# Substitutions in a nanobody against a phage integrase SAM-like domain

An aspartate on a target helix meets hydroxyl groups from the starting binder's CDR1 loop. The target is the phage integrase SAM-like domain-containing protein of Clostridium luticellarii, possibly just one domain of it, and the binder is a 115-residue nanobody. Every structure and outcome here is a prediction, with no experiment behind it.

Target sequence: MVKKGRKTGYSIGIVKKEKLLFKGLCVIYFKKCEANGISEYTIRGYKNVLKYFLKFEKNDELYCKEININMFEDFKLYLKHERKVKDITVNSYIRKLTPMLTYGMQLGYIERFPYSYVKRQEVYKDIYTDKELLILLKRS

Starting nanobody: QVQLVESGGGLVQAGGSLRLSCAASGFTVSEYSTYWYRQAPGKEREWVAAIRRSRGSIEYADSVKGRFTISRDNAKNTVYLQMNSLKPEDTAVYYCYVSLNGDYWGQGTQVTVSA

This is the structural model for those sequences.
């Protein structure tokens, strides 16, 4: 009897999943990360950002097909305005969210859109040269 | 072509009320999040309120909670900001904003609150 080769773990590309929950996609992604040797610390970071993203949407039953560029941009503003985190922290959360989104895009559950990051202006404005500071002090 | 036009600003005494309007064209307001920002003289533009798409999630800055109300009229394609119990520190140019395939700002409407 000829034995078929070993089945791959997941073959969701064969069956259309119009109602795939984003949480479900991410669970599959976390298992893939674990199998590929990604650290538990890194995976915990992904899980934390997923929690914030679902809290932002007020929807643990968010479907992958609902995710688009406007939701992504709104999440950045949510972090900035509601969570009041600094721009570097917003970008840190985005870097942890995008692997999960990209996985959904690669599998065809999430329509592709470009990512953008928050501009880092405040660090440069807080630094003055000695000459600039002296000029400001003389004028005041 | 995307346009946002603010109106309803003016001069009002402290404790008074104003209703700002943001009339939108070139997109449907219920499909996108709309934000109100304000900028006082010599200050950076600051976020005031948001009404998010579809689910109608509404958020406010701490400084305006309980005094300001954001709302949407889909038939008029317009977002409103009802400002009650106004204070002199609410004096600013108020802008509406939407993020589509880019950043879109209205021209702003001046609100001045006298003591």
């Amino acid at each position: 009897m000829v034995k078929k080769g070993r089945k791959t773990g997941y073959s969701i590309g064969i069956v259309k999943k119009e109602k795939l929950l984003f949480k479900g996609l991410c669970v599959i992604y976390f298992k893939k990360c674990e199998a590929n040797g990604i650290s538990e610390y890194t995976i915990r970071g992904y899980k934390n950002v997923l929690k914030y993203f679902l809290k932002f949407e007020k929807n643990d039953e968010l479907y992958c097909k609902e995710i688009n560029i406007n939701m992504f941009e709104d999440f950045k503003l949510y972090l900035k305005h509601e969570r009041k985190v600094k721009d570097i922290t917003v970008n840190s959360y985005i870097r942890k969210l995008t692997p999960m989104l990209t996985y959904g895009m690669q599998l065809g559950y999430i329509e592709r859109f470009p990512y953008s990051y928050v501009k880092r202006q405040e660090v440069y404005k807080d630094i003055y040269t000695d000459k600039e500071l002296l000029i400001l002090l003389k004028r005041s | 072509q995307v346009q946002l036009v603010e109106s309803g600003g003016g001069l009002v005494q402290a404790g008074g009320s104003l209703r700002l309007s943001c009339a939108a064209s070139g997109f449907t307001v219920s499909e996108y999040s709309t934000y109100w920002y304000r900028q006082a003289p010599g200050k950076e533009r600051e976020w005031v309120a948001a009404i998010r798409r579809s689910r109608g999630s509404i958020e406010y800055a701490d400084s305006v909670k309980g005094r300001f109300t954001i709302s949407r009229d889909n038939a008029k394609n317009t977002v409103y900001l009802q400002m009650n119990s106004l204070k002199p520190e609410d004096t600013a140019v108020y802008y509406c904003y939407v993020s589509l395939n880019g950043d879109y700002w209205g021209q702003g409407t001046q609100v001045t609150v006298s003591a």

Numbering is sequential along each chain, rather than by an antibody scheme. Target residues are always labelled as such, and all others belong to the binder.

The aspartate, target Asp74, accepts hydrogen bonds from Ser33 and Tyr35. Tyr35 also rests against target Leu77, and Tyr32 against target Asn70. Framework residues Tyr37 and Trp47 meet target His81, while Asp62 pairs with target Lys84. In CDR2, Arg52 lies against target Phe56, and salt bridges join Arg55 to target Glu66 and Glu59 to target Lys58.

Each candidate is built on the current lead, initially this design.

## Candidate 1: Arg54, His99 and Arg102

Computationally, the binder with arginine in place of Ser54, histidine in place of Ser99 and arginine in place of Gly102 binds less favorably than the current lead. Ser99 in CDR3 only grazes target Asn70 and Glu73, and the other positions have no stable contact. The variant cannot be placed reliably, so contacts do not explain the decline. It is set aside.

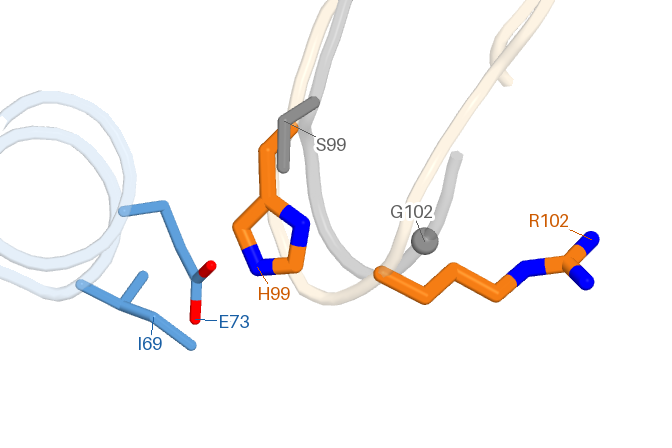
Histidine in place of Ser99 and arginine in place of Gly102, with old side chains gray, new ones orange, and target Ile69 and Glu73 blue. The close-ups each come from a single predicted structure, whose polar contacts are dashed; the text goes by what most predictions agree on, which may be fewer bonds.

## Candidate 2: Ser55 and Asp57

With serine in place of Arg55 and aspartate in place of Ser57, the binder is predicted to engage far less tightly than the current lead, which stays. No dependable pose emerges. CDR2 loses the arginine that pairs with target Glu66 and gains an acid, a shift in charge that may suit this largely acidic site poorly.

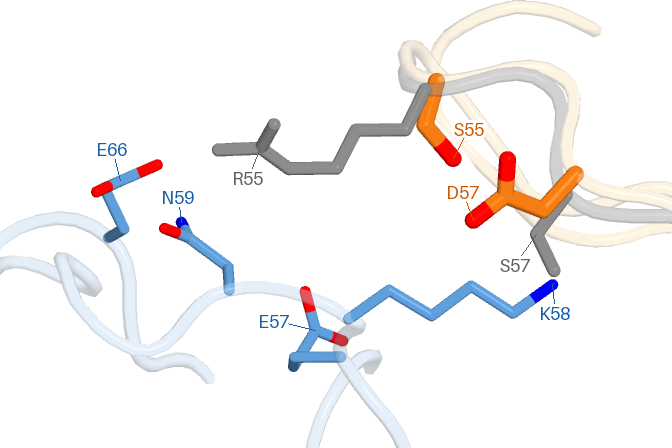
Aspartate in place of Ser57 and serine in place of Arg55, overlaid on the earlier pose beside target Glu57, Lys58, Asn59 and Glu66.

## Candidate 3: Ala33, Ile53 and Asp56

For alanine in place of Ser33, isoleucine in place of Arg53 and aspartate in place of Gly56, the prediction in brief is far worse. The pose is unresolved and the lead stands. Alanine cannot hydrogen-bond to target Asp74, and CDR2 again becomes more negative, losing an arginine that brushes target Glu66, Asn68 and Met71. Either effect could contribute.

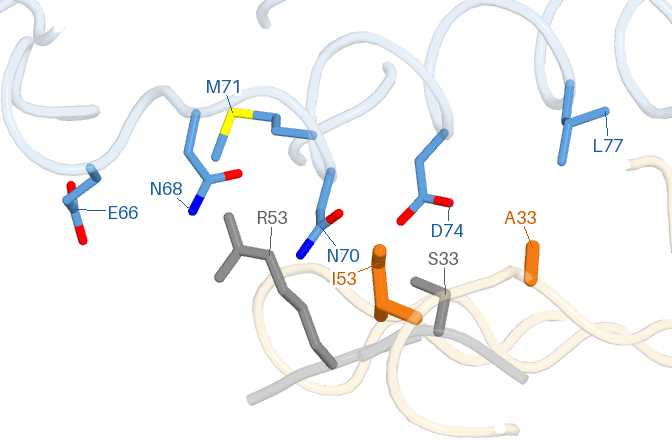
Isoleucine in place of Arg53 and alanine in place of Ser33, with target Glu66, Asn68, Met71 and Asp74 among the residues drawn.

## Candidate 4: Thr58

Against the current lead, the variant with threonine in place of Ile58 is probably the weaker binder in the model, and it is not kept. This CDR2 isoleucine makes no lasting target contact, and the smaller, more polar replacement yields no trustworthy pose. The contacts offer no explanation.

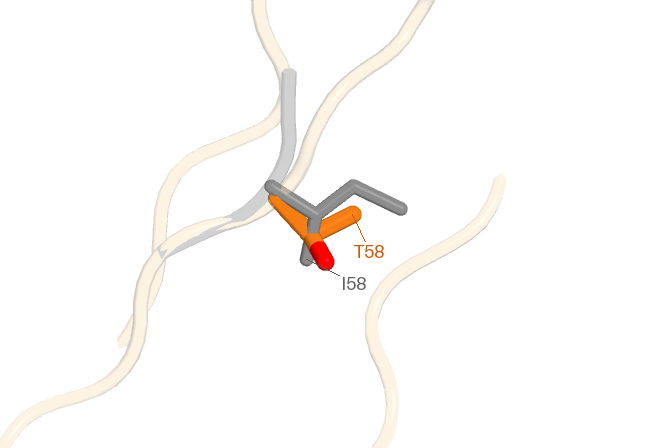
Threonine in place of Ile58, overlaid on the earlier pose, with no target residue near enough to draw.

## Candidate 5: Leu33, Asn52 and Tyr59

All told, the variant with leucine in place of Ser33, asparagine in place of Arg52 and tyrosine in place of Glu59 is expected to bind far more weakly. It has no clear pose and is dropped. The old side chains supply a hydrogen bond to target Asp74, packing against target Phe56 and a salt bridge to target Lys58, so the cost cannot be assigned to one position.

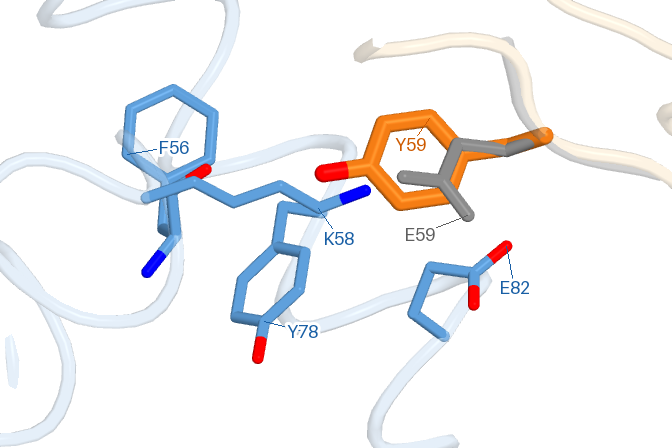
Tyrosine in place of Glu59, overlaid on the earlier pose near target Phe56, Lys58, Tyr78 and Glu82.

## Candidate 6: Gly33, Ser35 and Met55

With glycine in place of Ser33, serine in place of Tyr35 and methionine in place of Arg55, computed binding compares very unfavorably with that of the current lead, which remains. Placement is uncertain. Glycine has no hydroxyl for target Asp74, serine probably lacks tyrosine's reach to target Asp74 and Leu77, and neutral methionine cannot form a salt bridge.

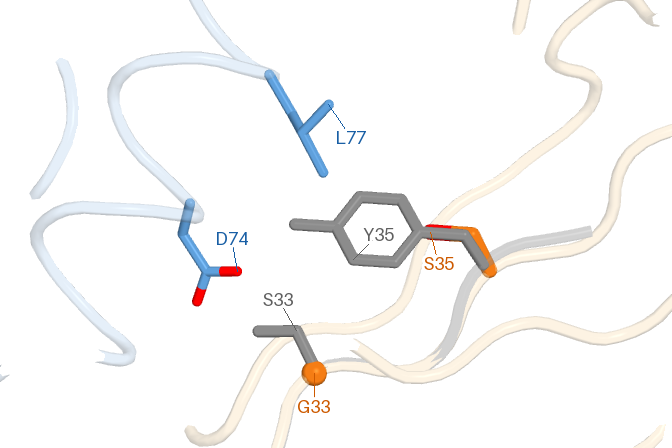
Serine in place of Tyr35 and glycine in place of Ser33, overlaid on the earlier pose at target Asp74 and Leu77.

## Candidate 7: Arg54, His99 and Val100

The binder bearing arginine in place of Ser54, histidine in place of Ser99 and valine in place of Leu100 is predicted to engage more tightly than the current lead. All three substitutions carry forward.

Where Ser99 only skims the surface, the larger His99 lies against target Ile69 and Glu73 and hydrogen-bonds to target Asn70. Its ring offers both a flat face and polar nitrogens, which plausibly suits this mixed patch. The backbone of Asn101 also gains a hydrogen bond to target Asn70. Val100 touches that residue as lightly as leucine does, and Arg54 just reaches target Glu66. Candidate 1 also contains Arg54 and His99, so their value appears to depend on the accompanying substitutions.

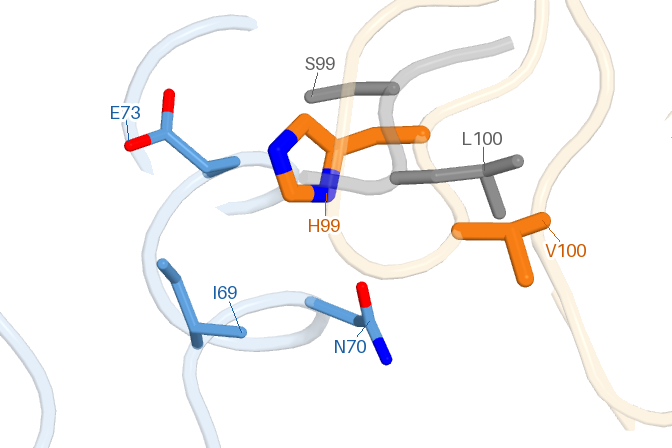
Histidine in place of Ser99 and valine in place of Leu100, with target Ile69, Asn70 and Glu73.

## Candidate 8: Ser54

Serine in place of Arg54 has a short computed verdict: far worse. The reversion leaves no reliable pose, so Arg54 stays. Its faint contact with target Glu66 hardly accounts for so large an effect, though longer-range attraction to the acidic surface might.

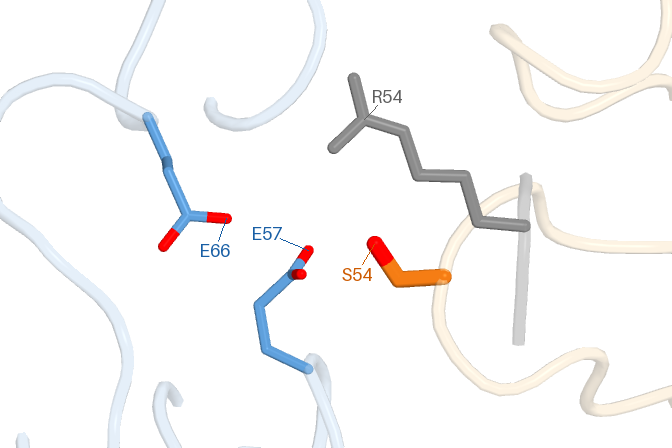
Serine in place of Arg54, overlaid on the earlier pose near target Glu57 and Glu66.

## Candidate 9: Ala33

Versus the current lead, alanine in place of Ser33 gives what is predicted to be a much weaker binder. Its pose is uncertain and it is discarded. Only a hydroxyl is removed, which suggests that the hydrogen bond to target Asp74 matters greatly.

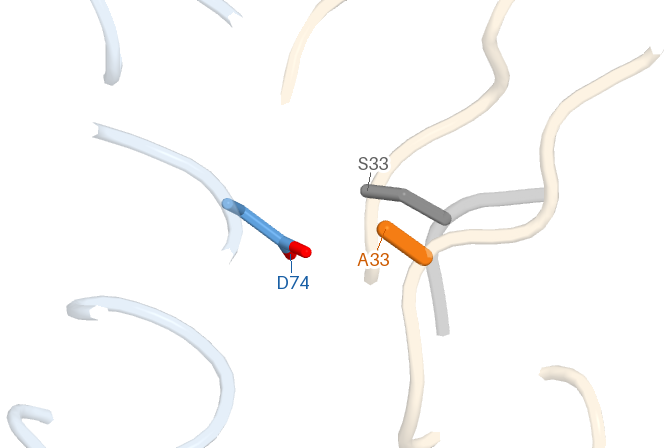
Alanine in place of Ser33, beside target Asp74.

## Candidate 10: Arg102

Overall, the variant with arginine in place of Gly102 binds far more weakly in the model, and glycine stays. Contacts give no reason, since Gly102 has no steady partner and the variant has no settled pose. CDR3 may need glycine's small size or backbone freedom here, which could also explain candidate 1.

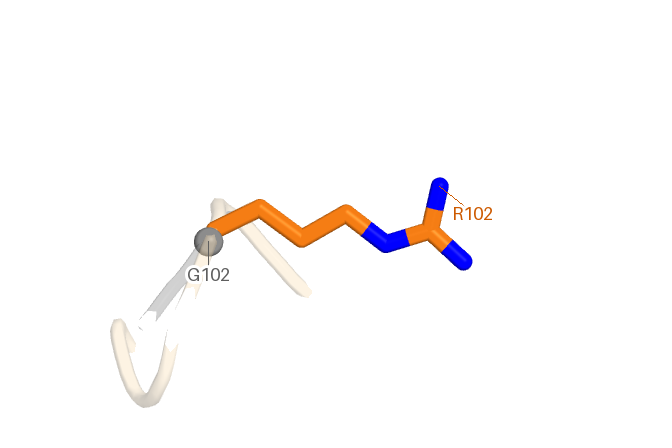
Arginine in place of Gly102, overlaid on the earlier pose, with no target residue within drawing range.

## Candidate 11: Ser31 and Gly101

Computationally, the binder carrying serine in place of Glu31 and glycine in place of Asn101 binds much less favorably than the current lead. It cannot be positioned with confidence, and neither change is kept. Glu31 in CDR1 has no persistent contact. Asn101 bonds to target Asn70 through its backbone, which glycine retains, but added flexibility might unsettle the loop.

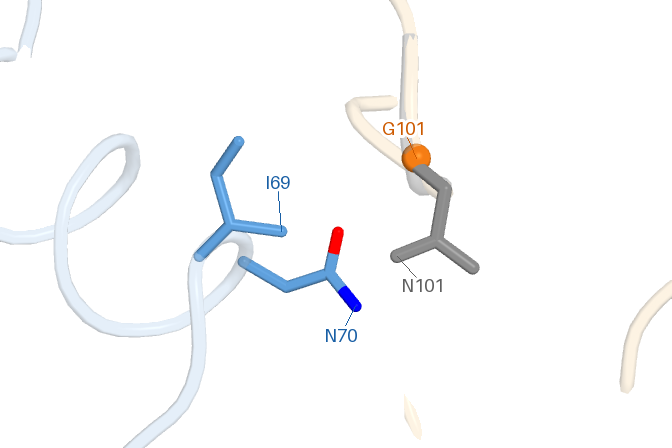
Glycine in place of Asn101, overlaid on the earlier pose near target Ile69 and Asn70.

## Candidate 12: Asn33

With asparagine in place of Ser33, the binder is expected to hold the target far less tightly than the current lead does. No credible pose results, and serine stays. Asparagine can donate hydrogen bonds too, so the contact with target Asp74 seems to require serine's size and geometry as well as polarity.

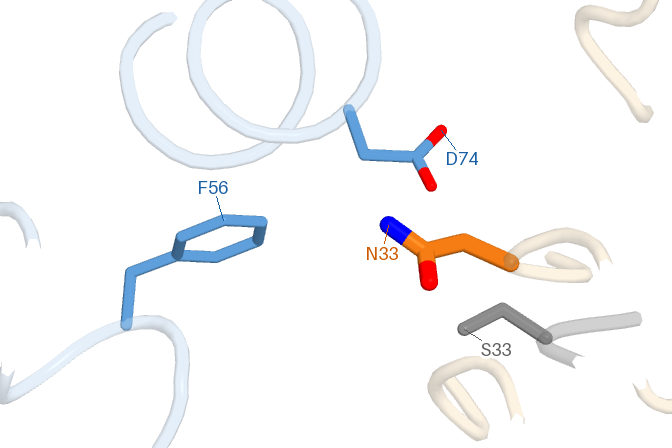
Asparagine in place of Ser33, with target Phe56 and Asp74.

## Candidate 13: Tyr55 and Tyr57

Tyrosine in place of both Arg55 and Ser57 is, in short, predicted to be much worse, and the lead is unchanged. In that lead, Arg55 now only brushes target Glu57, Lys58 and Asn59, while Ser57 hydrogen-bonds to target Lys58. The variant's pose is unclear, but bulky rings may crowd this region, and a positive charge is lost.

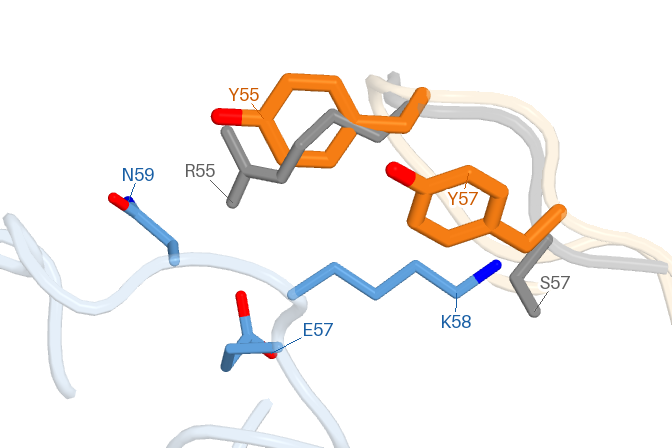
Tyrosines in place of Arg55 and Ser57, overlaid on the earlier pose beside target Glu57, Lys58 and Asn59.

## Candidate 14: Ala33 and Gly101

Next to the current lead, the variant with alanine in place of Ser33 and glycine in place of Asn101 is modelled as by far the weaker binder. It lacks a dependable pose and is dropped. Losing the hydroxyl that bonds to target Asp74 may be enough, as in candidate 9, so any effect of glycine near target Asn70 remains unknown.

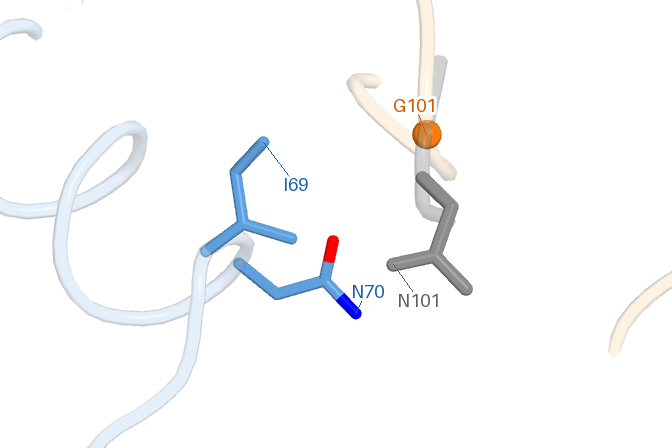
Glycine in place of Asn101, with target Ile69 and Asn70.

## Candidate 15: Asn33 and Phe54

Taken together, asparagine in place of Ser33 and phenylalanine in place of Arg54 greatly weaken predicted binding. The pose is unresolved and the lead holds. Asn33 already fares poorly alone, and phenylalanine removes a charge near target Glu66, though its own share cannot be separated.

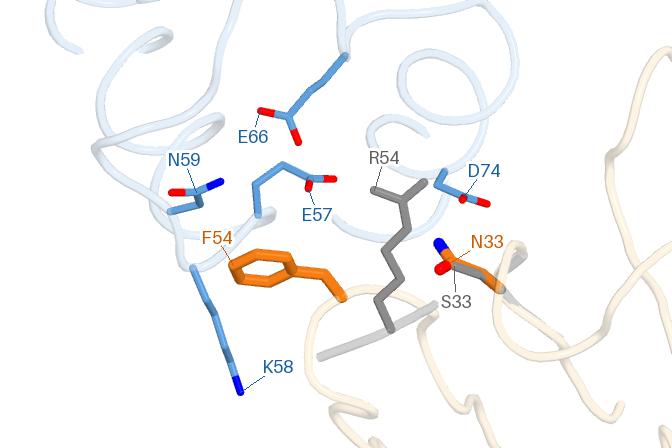
Phenylalanine in place of Arg54 and asparagine in place of Ser33, overlaid on the earlier pose with target Glu57, Lys58, Asn59, Glu66 and Asp74.

## Candidate 16: His103

Computationally, the binder carrying histidine in place of Asp103 binds more favorably than the current lead, and replaces it. This CDR3 aspartate has no stable contact, and histidine only grazes target Glu73. So light a touch explains little, and removing a negative charge near that glutamate may matter more.

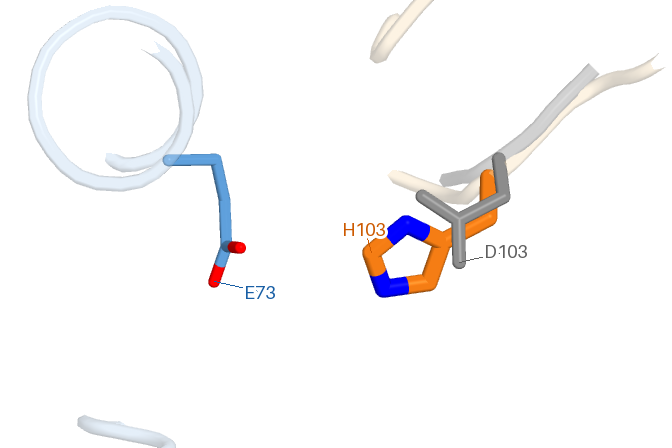
Histidine in place of Asp103, near target Glu73.

## Candidate 17: Thr58 and Pro59

The binder bearing threonine in place of Ile58 and proline in place of Glu59 is predicted to engage more tightly than the current lead, and both substitutions are kept. In the outgoing lead, Glu59 no longer pairs with target Lys58 but still presses against the like-charged target Glu82. Proline keeps that packing without the charge, plausibly relieving repulsion. Position 58 makes no steady contact either way. Thr58 alone fares worse in candidate 4, which points toward proline, but that background differs and proline is never tested alone.

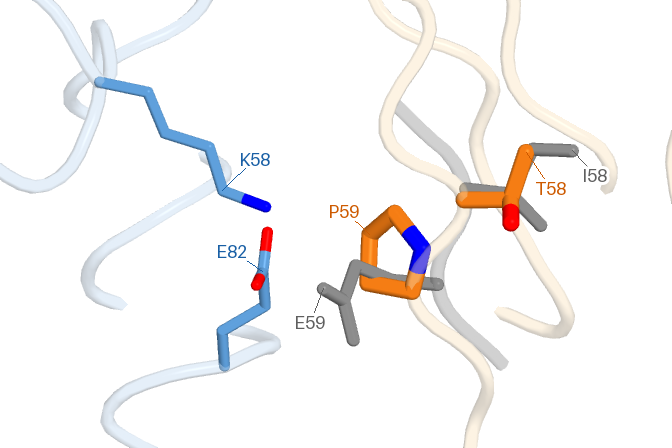
Proline in place of Glu59 and threonine in place of Ile58, with target Lys58 and Glu82.

## The resulting design

Candidate 17 is the best design overall, with a confidently modelled interface and far better predicted binding than the start. It carries Arg54, Thr58, Pro59, His99, Val100 and His103.

Final sequence: QVQLVESGGGLVQAGGSLRLSCAASGFTVSEYSTYWYRQAPGKEREWVAAIRRRRGSTPYADSVKGRFTISRDNAKNTVYLQMNSLKPEDTAVYYCYVHVNGHYWGQGTQVTVSA

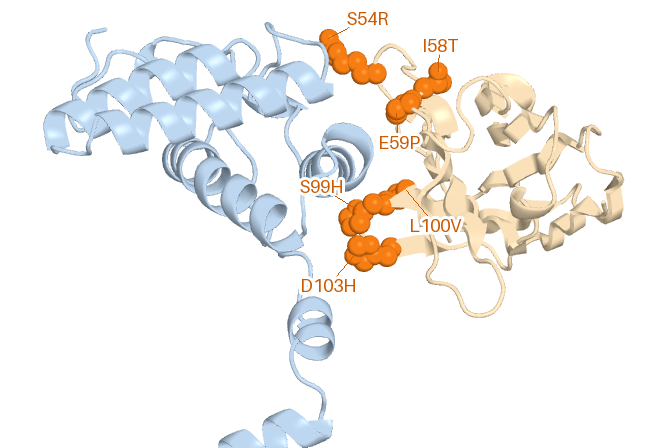
The whole final complex, with the target pale blue, the binder pale orange and side chains that differ from the start as orange spheres.

## What this target wants from a binder

The predictions favor hydroxyl donors facing target Asp74: a small serine at position 33, where alanine and asparagine each cost heavily, alongside Tyr35. Tyr32 against target Asn70, Tyr37 and Trp47 against target His81, and Asp62 paired with target Lys84 appear in both the starting and final models, though no substitution tests them.

In CDR2, they favor positive charge. In the final model, Arg52 pairs with target Glu82 and lies against target Phe56 and Tyr78. Arg53 pairs with target Glu57, and Arg54, the only one of these tested alone, with target Glu66. Arg55 hydrogen-bonds to the backbone of target Lys58, with Ser57 resting against the same residue. Neutral Pro59 sits against target Glu82.

In CDR3, they favor histidine at position 99 against target Ile69, Asn70 and Glu73, followed by Asn101 bonding to target Asn70, glycine at 102, and histidine over aspartate at 103.

They argue against replacing Ser33, stripping arginines from CDR2, putting arginine at position 102, or leaving acidic side chains near target Glu73 and Glu82.